Designing a nanobody against nicotinate dehydrogenase subunit A

A lysine on a loop of the target, nicotinate dehydrogenase subunit A from Photobacterium, sits among aspartates and tyrosines of the starting nanobody. All structures and binding effects here are inferred by computation; none has been measured.

Target sequence: MITVTMTINGNVVGPVDVDESVKMIDFLHEYQGLTGTKFGCGIGVCHACSIIVDDADGGSHTERTCINGVGNFNGKKLRTVEGHAKRNLMGQITALSPVQQTFVDHFSFQCGWCTSGFVNESTVLVEQLAKQPVDKEQVENVIENALKKHICRCSGYRKYYVGLRDLVLSQPGLVK

Starting nanobody: EVQLVESGGGLVQAGGSLRLSCVASGITDAFDFAAWYRQPPGNERDWVATIIYGSTTYADSVKGRFTVSRDNAKNTLYLQMNSLEPEDTATYYCWDMYYLIWGQGTLVTVSS

The predicted pose of the binder on its target:
């Protein structure tokens, strides 16, 4: 048993005692009822299970939840795919992030199983680009590097890539 | 139409203080995720501070002197700048990280 406290989508969770063998994806699903993070390969290869970790230096990165135990997220500030949509008091979605919207607009997914991982990774990249914009000529390279480890068996990688590229090129302040 | 408008910039003596405001219009839920950036004259944009769900982080150069906050009722993001130095001279921009919207900027000039 370990005691963990963390912040998920702005909500403090814990302190709570959990078995130290509990994987983060199971904690999200079973303890928090947050089912948007999807179990993929279970061995850390496909990145479908990734969530955002907000770092103390103002940056963020992604972590895979299928291979990391809940204890690895103790004291961390986290964002899951549920936090990217705006919701009313009834829980109904009232807005999507531009990253989510571009994937909808480009039909980037079919079954939706891998979409949460692509959304989270793309969100981190967009936030990094605001901090350090790149030349237009480099946009395809930085997107490729961010998304290349994600595997989608339904729609493939390409439509996520095109959707994100179009968003980055259209948004002020992300390219120089 | 969604807009972010900064205000509160101006000329101030070194050691002084200014409070910048960034007001959002066209949306009612701005600044859940937001940042302040600054662009010194002739230089690239520097990150100043970030607020994500009320949790704040700061660049080392401003830590302890600058404070970011928000007022949800006024749909406004603030940057309180204390102990200003000439090196803080820049155009300051707010950025809503969720909606990907930049303000137009407000100039801060710190004289020695």
């Amino acid at each position: 048993m370990i005691t963990v406290t963390m912040t998920i989508n702005g909500n403090v969770v814990g302190p709570v005692d959990v078995d130290e063998s509990v994987k983060m994806i199971d904690f999200l699903h079973e303890y928090q009822g947050l089912t948007g993070t999807k179990f993929g390969c279970g061995i850390g290869v496909c990145h479908a299970c990734s969530i955002i970790v907000d770092d103390a230096d103002g940056g963020s990165h992604t972590e895979r939840t299928c291979i990391n135990g809940v204890g690895n997220f103790n004291g961390k500030k986290l964002r899951t795919v549920e936090g990217h949509a705006k919701r009313n008091l009834m829980g109904q979605i009232t807005a999507l992030s531009p990253v989510q919207q571009t994937f909808v607009d480009h039909f980037s997914f079919q079954c939706g199983w891998c979409t949460s991982g692509f959304v989270n990774e793309s969100t981190v990249l967009v936030e990094q680009l605001a901090k350090q914009p790149v030349d237009k000529e480099q946009v395809e390279n930085v997107i490729e590097n961010a998304l290349k480890k994600h595997i989608c068996r339904c729609s493939g990688y390409r439509k996520y890539y095109v959707g994100l590229r179009d968003l980055v090129l259209s948004q002020p302040g992300l390219v120089k | 139409e969604v807009q972010l408008v900064e205000s509160g910039g101006g000329l101030v003596q070194a050691g002084g203080s200014l409070r910048l405001s960034c007001v959002a219009s066209g949306i009612t839920d701005a600044f859940d995720f937001a940042a302040w950036y600054r662009q010194p004259p002739g230089n690239e944009r520097d990150w100043v501070a970030t607020i994500i769900y009320g949790s704040t982080t700061y660049a080392d150069s401003v830590k302890g002197r600058f404070t970011v906050s928000r007022d949800n009722a006024k749909n406004t993001l603030y940057l309180q700048m204390n102990s200003l130095e000439p090196e803080d001279t820049a155009t300051y921009y707010c950025w809503d990280m969720y909606y990907l919207i930049w303000g137009q900027g407000t100039l801060v000039t710190v004289s020695s």

That lysine is target Lys86. Numbering runs sequentially along each chain, without an antibody scheme. Swaps are always in the binder, and each candidate is made from and compared with the working design, the best so far.

1. Q: Is Ile52Leu/Leu100Ile predicted to make the binder less effective? A: Yes, less effective, and the pose changes. In CDR2, position 52 trades target Asp54 and Arg79 for Glu127. In CDR3, position 100 leaves target Pro98, Val126, Leu167 and Gln171 and only grazes Gln101. Both swaps merely move a branch point, so shape probably matters.

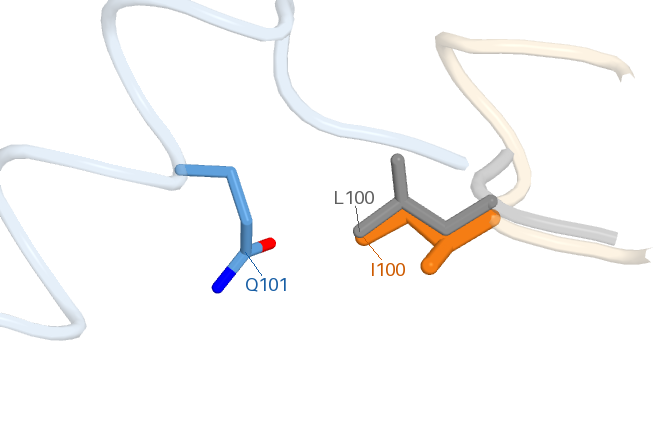
Leu100Ile near target Gln101, with the old binder laid onto the new pose (old side chain gray, new orange, target residues blue). Throughout, dashed lines are the polar contacts of just the one model drawn; only those that persist from model to model count as bonds in the text.

2. Q: What does Tyr53His/Tyr98Phe do to the complex's modelled strength? A: Nothing notable, though the pose shifts. CDR2's His53 keeps target Asn9, Gly10 and Gly83 but loses Arg79. CDR3's Phe98 still lies against target Lys86, without tyrosine's hydrogen bonds to the backbone of target His84, Ala95 and Ser97. Those bonds seem dispensable, and the start remains the working design.

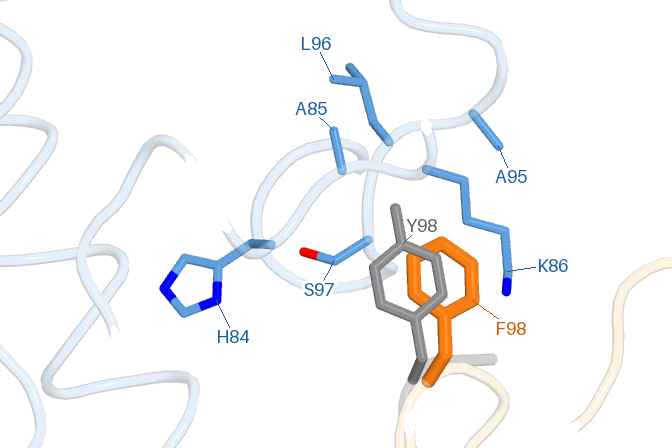
Tyr98Phe beside target His84, Lys86, Ala95 and Ser97.

3. Q: Does Asp32Met/Tyr53Ser reduce predicted binding? A: Yes, sharply, leaving no reliable pose. The swaps remove CDR1's Asp32 salt bridge to target Lys86 and the ring resting on target Asn9, Gly10 and Arg79. Either loss could be responsible.

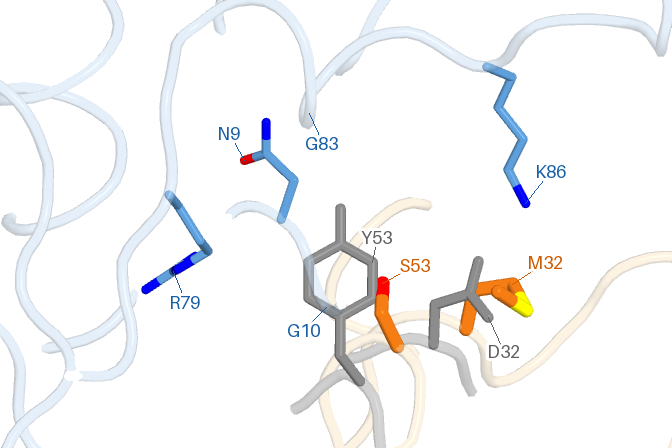
Tyr53Ser/Asp32Met with target Asn9, Gly10, Arg79 and Lys86.

4. Q: Does Asp29Gln/Met97Thr favour or disfavour computed binding? A: It strongly disfavours it. CDR1's Gln29 keeps a backbone hydrogen bond to target Lys86 but, being neutral, loses the salt bridge. CDR3's shorter Thr97 no longer reaches target Glu127 as methionine does.

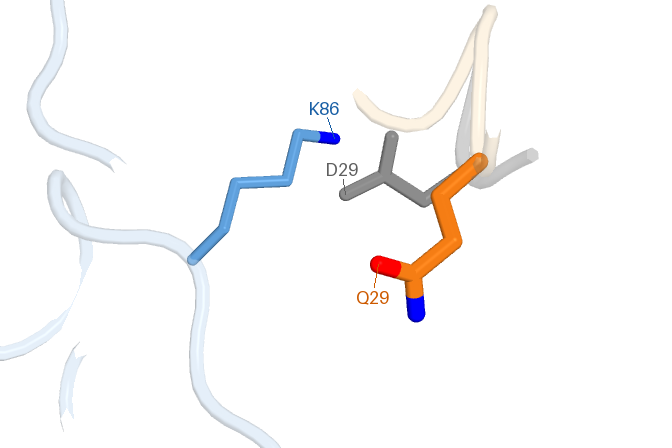
Asp29Gln beside target Lys86.

5. Q: How does Asp32Gly/Ser55Ile stack up against the working design on predicted binding? A: Roughly level, so it is not kept. Gly32 gives up the salt bridge to target Lys86, and CDR2's Ile55 touches target Lys77 without serine's hydrogen bond. Neither polar link looks essential, which suggests that the lost bridge alone does not explain candidate 3.

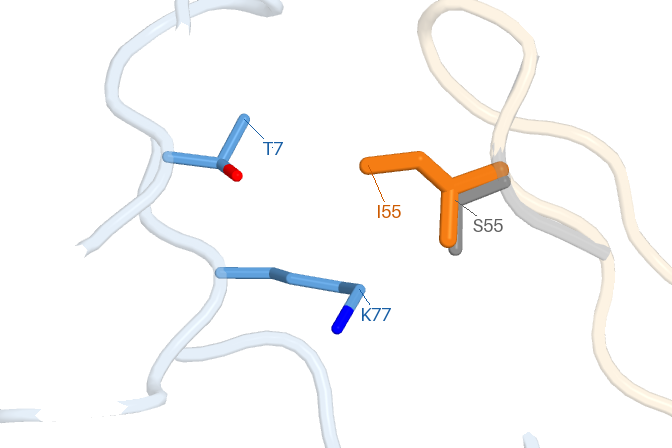
Ser55Ile near target Thr7 and Lys77.

6. Q: Should we expect a less effective binder from Ile52Asp/Tyr99Ile? A: Yes, far less effective, with no dependable pose. Ile52 lies against target Asp54 and Arg79, where an aspartate might be repelled by the former. CDR3 also loses the Tyr99 ring that rests on target Lys86.

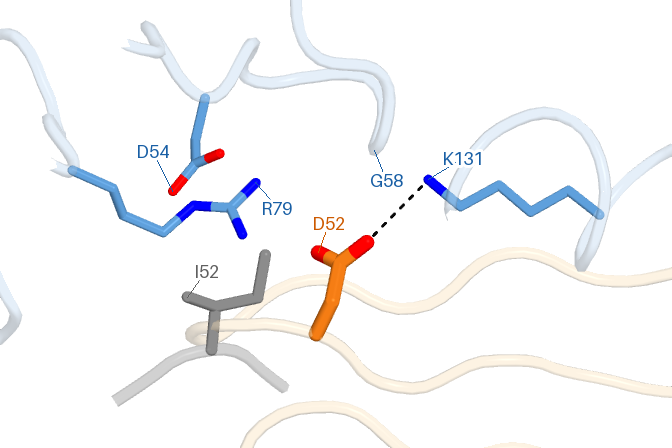
Ile52Asp near target Asp54 and Arg79.

7. Q: What is Gly54Asp/Tyr98Ser predicted to do to the strength of the complex? A: Strengthen it, and this becomes the working design. Ser98 replaces tyrosine's broad contact around target His84, Leu96 and Ser97 with a hydrogen bond to Lys86. CDR2 position 54 has no steady contact before or after, and binder Tyr53 leaves target Arg79. A small hydroxyl side chain may suit the lysine, but these contacts do not fully explain the gain.

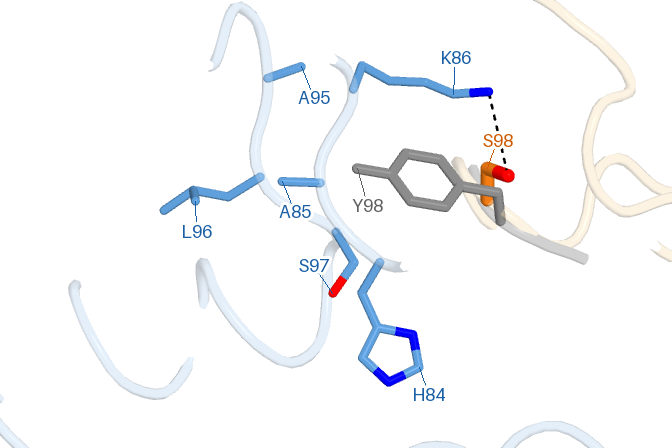
Tyr98Ser beside target His84, Lys86, Leu96 and Ser97.

8. Q: Does Phe33Trp/Met97Arg lower the expected binding? A: Yes, greatly. CDR1's Trp33 touches target Arg79, as phenylalanine does. Arg97 gains a salt bridge to target Glu127 but brings its positive charge close to Arg79, and that repulsion may outweigh the bridge.

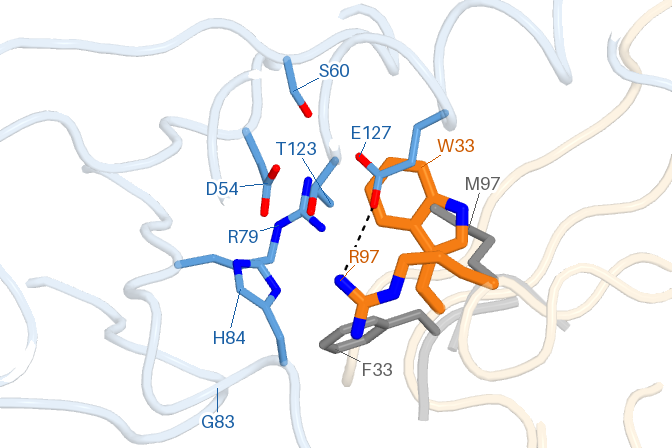
Phe33Trp/Met97Arg with target Arg79 and Glu127.

9. Q: Do the predictions favour or disfavour Ser55Asn/Thr57Arg? A: They heavily disfavour it. Asn55 preserves the hydrogen bond to target Lys77. CDR2's Arg57 stays against target Gly58 and adds hydrogen bonds to the backbone of Asp55 and Gly59, while framework Tyr37 loses its bond to target Lys131's backbone. These contacts leave so large a drop unexplained.

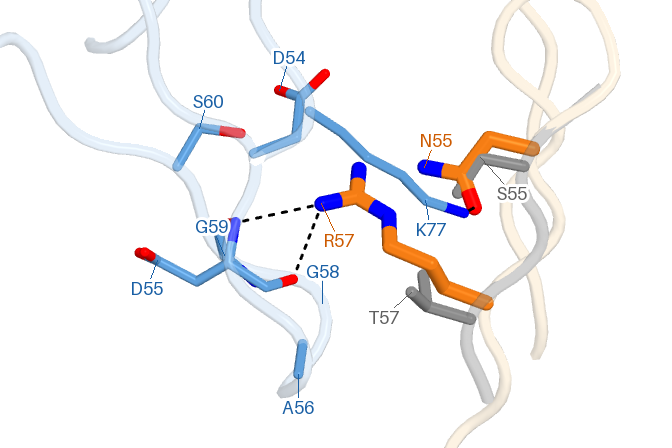
Thr57Arg/Ser55Asn with target Asp55, Gly58, Gly59 and Lys77.

10. Q: Where does Trp95Val/Leu100Phe stand against the working design on modelled binding? A: Far behind, without a trustworthy pose. Valine probably cannot cover target Glu127 and Ala130 as CDR3's Trp95 does, and phenylalanine may fit leucine's spot by target Val126 and Leu167 poorly.

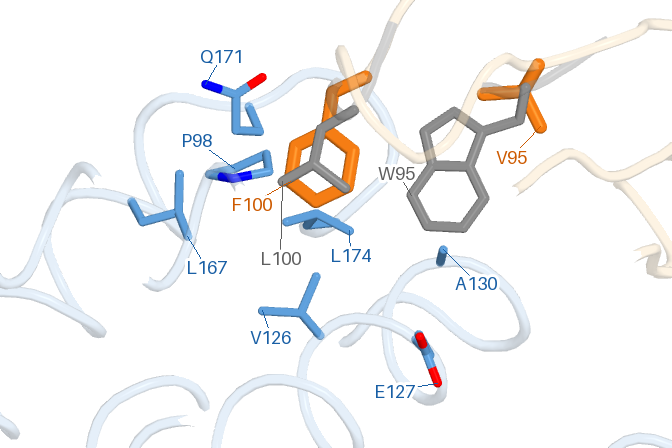
Leu100Phe/Trp95Val near target Val126, Glu127, Ala130 and Leu167.

11. Q: Does Thr57Asn/Leu100Ile render the binder less effective in the prediction? A: Yes, much less, and no convincing pose emerges. The swaps disturb Thr57's contact with target Gly58 and Leu100's largely hydrophobic seat. Leucine's shape may be needed, though every replacement has come with another swap.

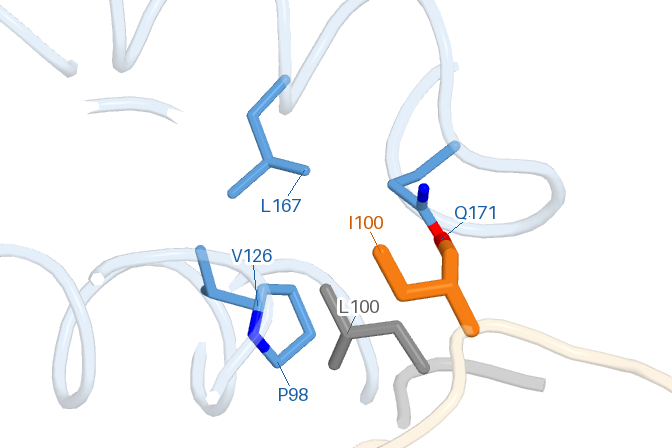
Leu100Ile among target Pro98, Val126, Leu167 and Gln171.

12. Q: What does Ile52Leu/Trp95Phe do to the computed strength of the complex? A: It weakens it greatly. Position 52 moves from target Arg79 to Asp54. The smaller Phe95 keeps target Ala130 but loses Glu127, hinting that this helix needs tryptophan's breadth.

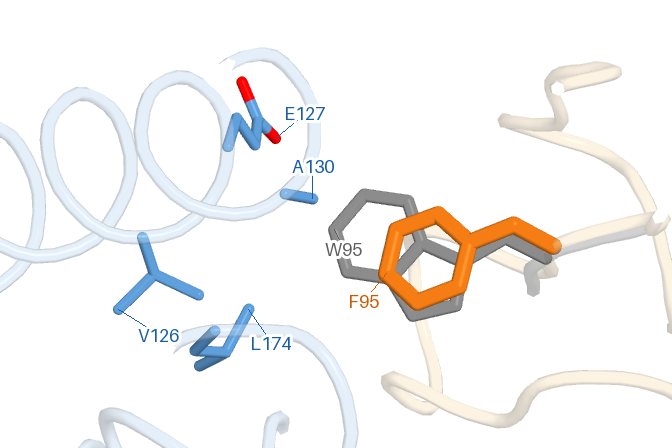
Trp95Phe beside target Glu127 and Ala130.

13. Q: Is Asp32Arg/Tyr53Arg expected to reduce binding? A: Yes, severely, and the pose is uncertain. Arg32 replaces target Lys86's salt-bridge partner with a like charge. Arg53 removes the ring from target Asn9 and Gly10 and adds positive charge near Arg79. Repulsion is plausible at both places.

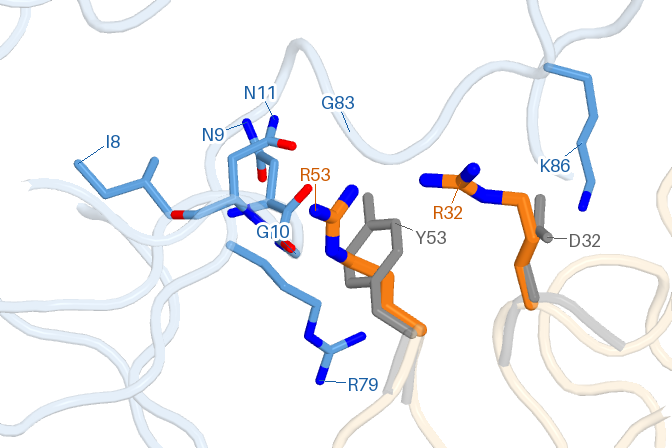
Tyr53Arg/Asp32Arg near target Asn9, Gly10, Arg79 and Lys86, with the variant laid onto the earlier design's pose.

14. Q: Does Ser55Ala/Ser98Glu favour modelled binding or disfavour it? A: It markedly disfavours it, giving no credible pose. The serines hydrogen-bonded to target Lys77 and Lys86 are both gone. Since candidate 5 tolerates losing the first bond, suspicion leans toward Glu98, although glutamate might seem a natural partner for lysine.

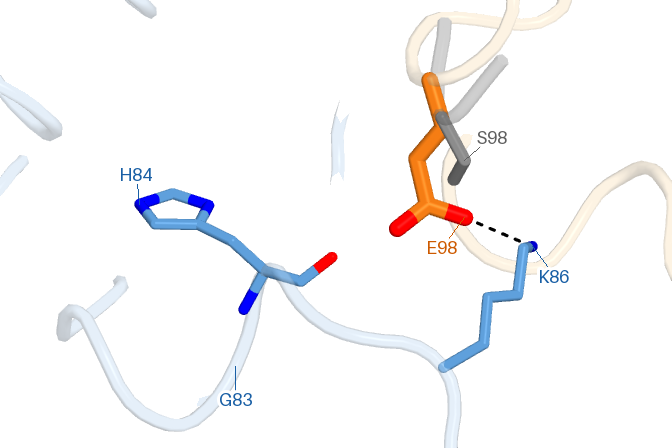
Ser98Glu near target Gly83, His84 and Lys86.

15. Q: How does Phe33Trp/Tyr53Trp compare with the working design on predicted binding? A: It is ahead, and is carried forward. Trp33 keeps target Arg79 and adds Gly83 and His84. Trp53 keeps target Asn9 and Gly10, regains Arg79 and packs against Gly83 instead of hydrogen-bonding to it. Broad rings probably suit arginine's flat, charged end and the exposed glycines. Trp33's presence here also points to Arg97 as candidate 8's problem.

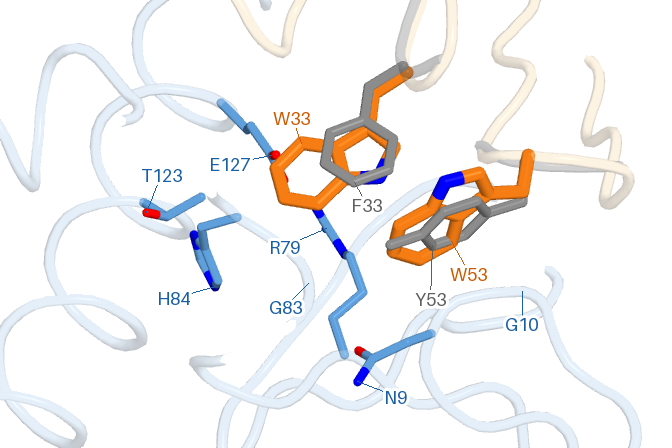
Tyr53Trp/Phe33Trp with target Asn9, Gly10, Arg79, Gly83 and His84.

16. Q: Does Trp53Arg/Ser98Tyr leave the binder less effective, as modelled? A: Yes, less effective, in a different pose. Arg53 leaves target Asn9, Gly10 and Gly83 for salt bridges with Asp54 and Glu127, close to the like-charged Arg79. Tyr98 lies against target Lys86, Leu96, Ser97 and Pro98 without serine's hydrogen bond. The new bridges apparently do not repay the losses.

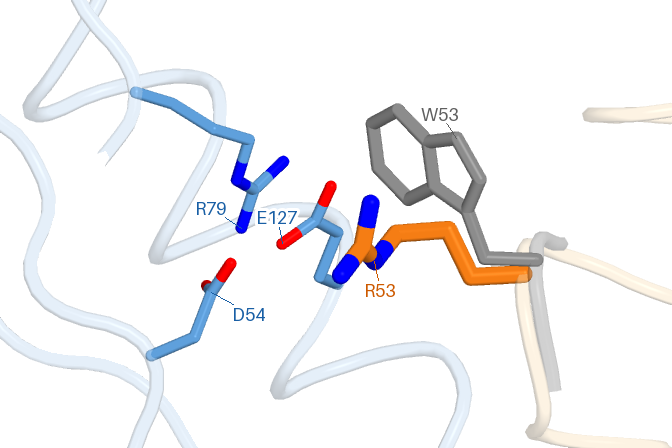
Trp53Arg with target Asp54, Arg79 and Glu127, the old binder laid onto the new pose.

The best design is candidate 15, which carries Phe33Trp/Tyr53Trp/Gly54Asp/Tyr98Ser. Its interface is confidently modelled, and it is predicted to bind far better than the start.

Final nanobody: EVQLVESGGGLVQAGGSLRLSCVASGITDAFDWAAWYRQPPGNERDWVATIIWDSTTYADSVKGRFTVSRDNAKNTLYLQMNSLEPEDTATYYCWDMSYLIWGQGTLVTVSS

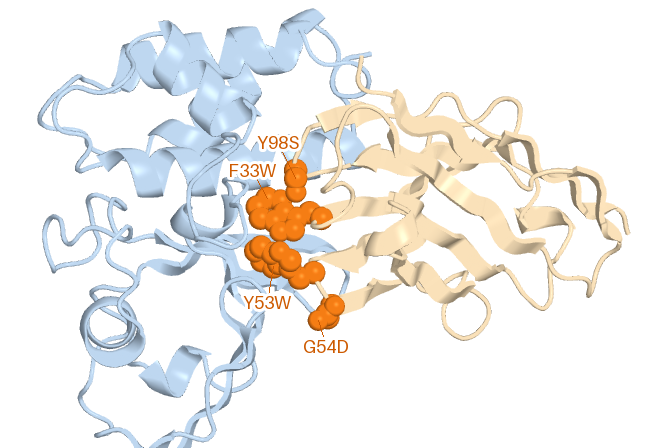
The whole final complex, with the target pale blue, the binder pale orange and side chains that differ from the start as orange spheres.

What does this target want? Swaps came in pairs, so single positions remain inferences. Around target Arg79 and Gly83, the predictions favour broad aromatics at binder positions 33 and 53, beside Ile52. Around target Lys86 they favour a small serine at 98, with Asp29 and Tyr99 retained; the links made by Asp32 and Ser55 appear optional. Along the target helix bearing Val126, Glu127 and Ala130, they favour keeping Trp95, Met97 and Leu100, with framework Tyr37, Arg45, Trp47 and Trp102 in support. Thr57 is best left against target Gly58.

The predictions discourage arginine at binder positions 32, 53, 57 and 97, even where it adds bonds. They also discourage glutamate at 98, smaller side chains at 95, and reshaping Ile52 or Leu100.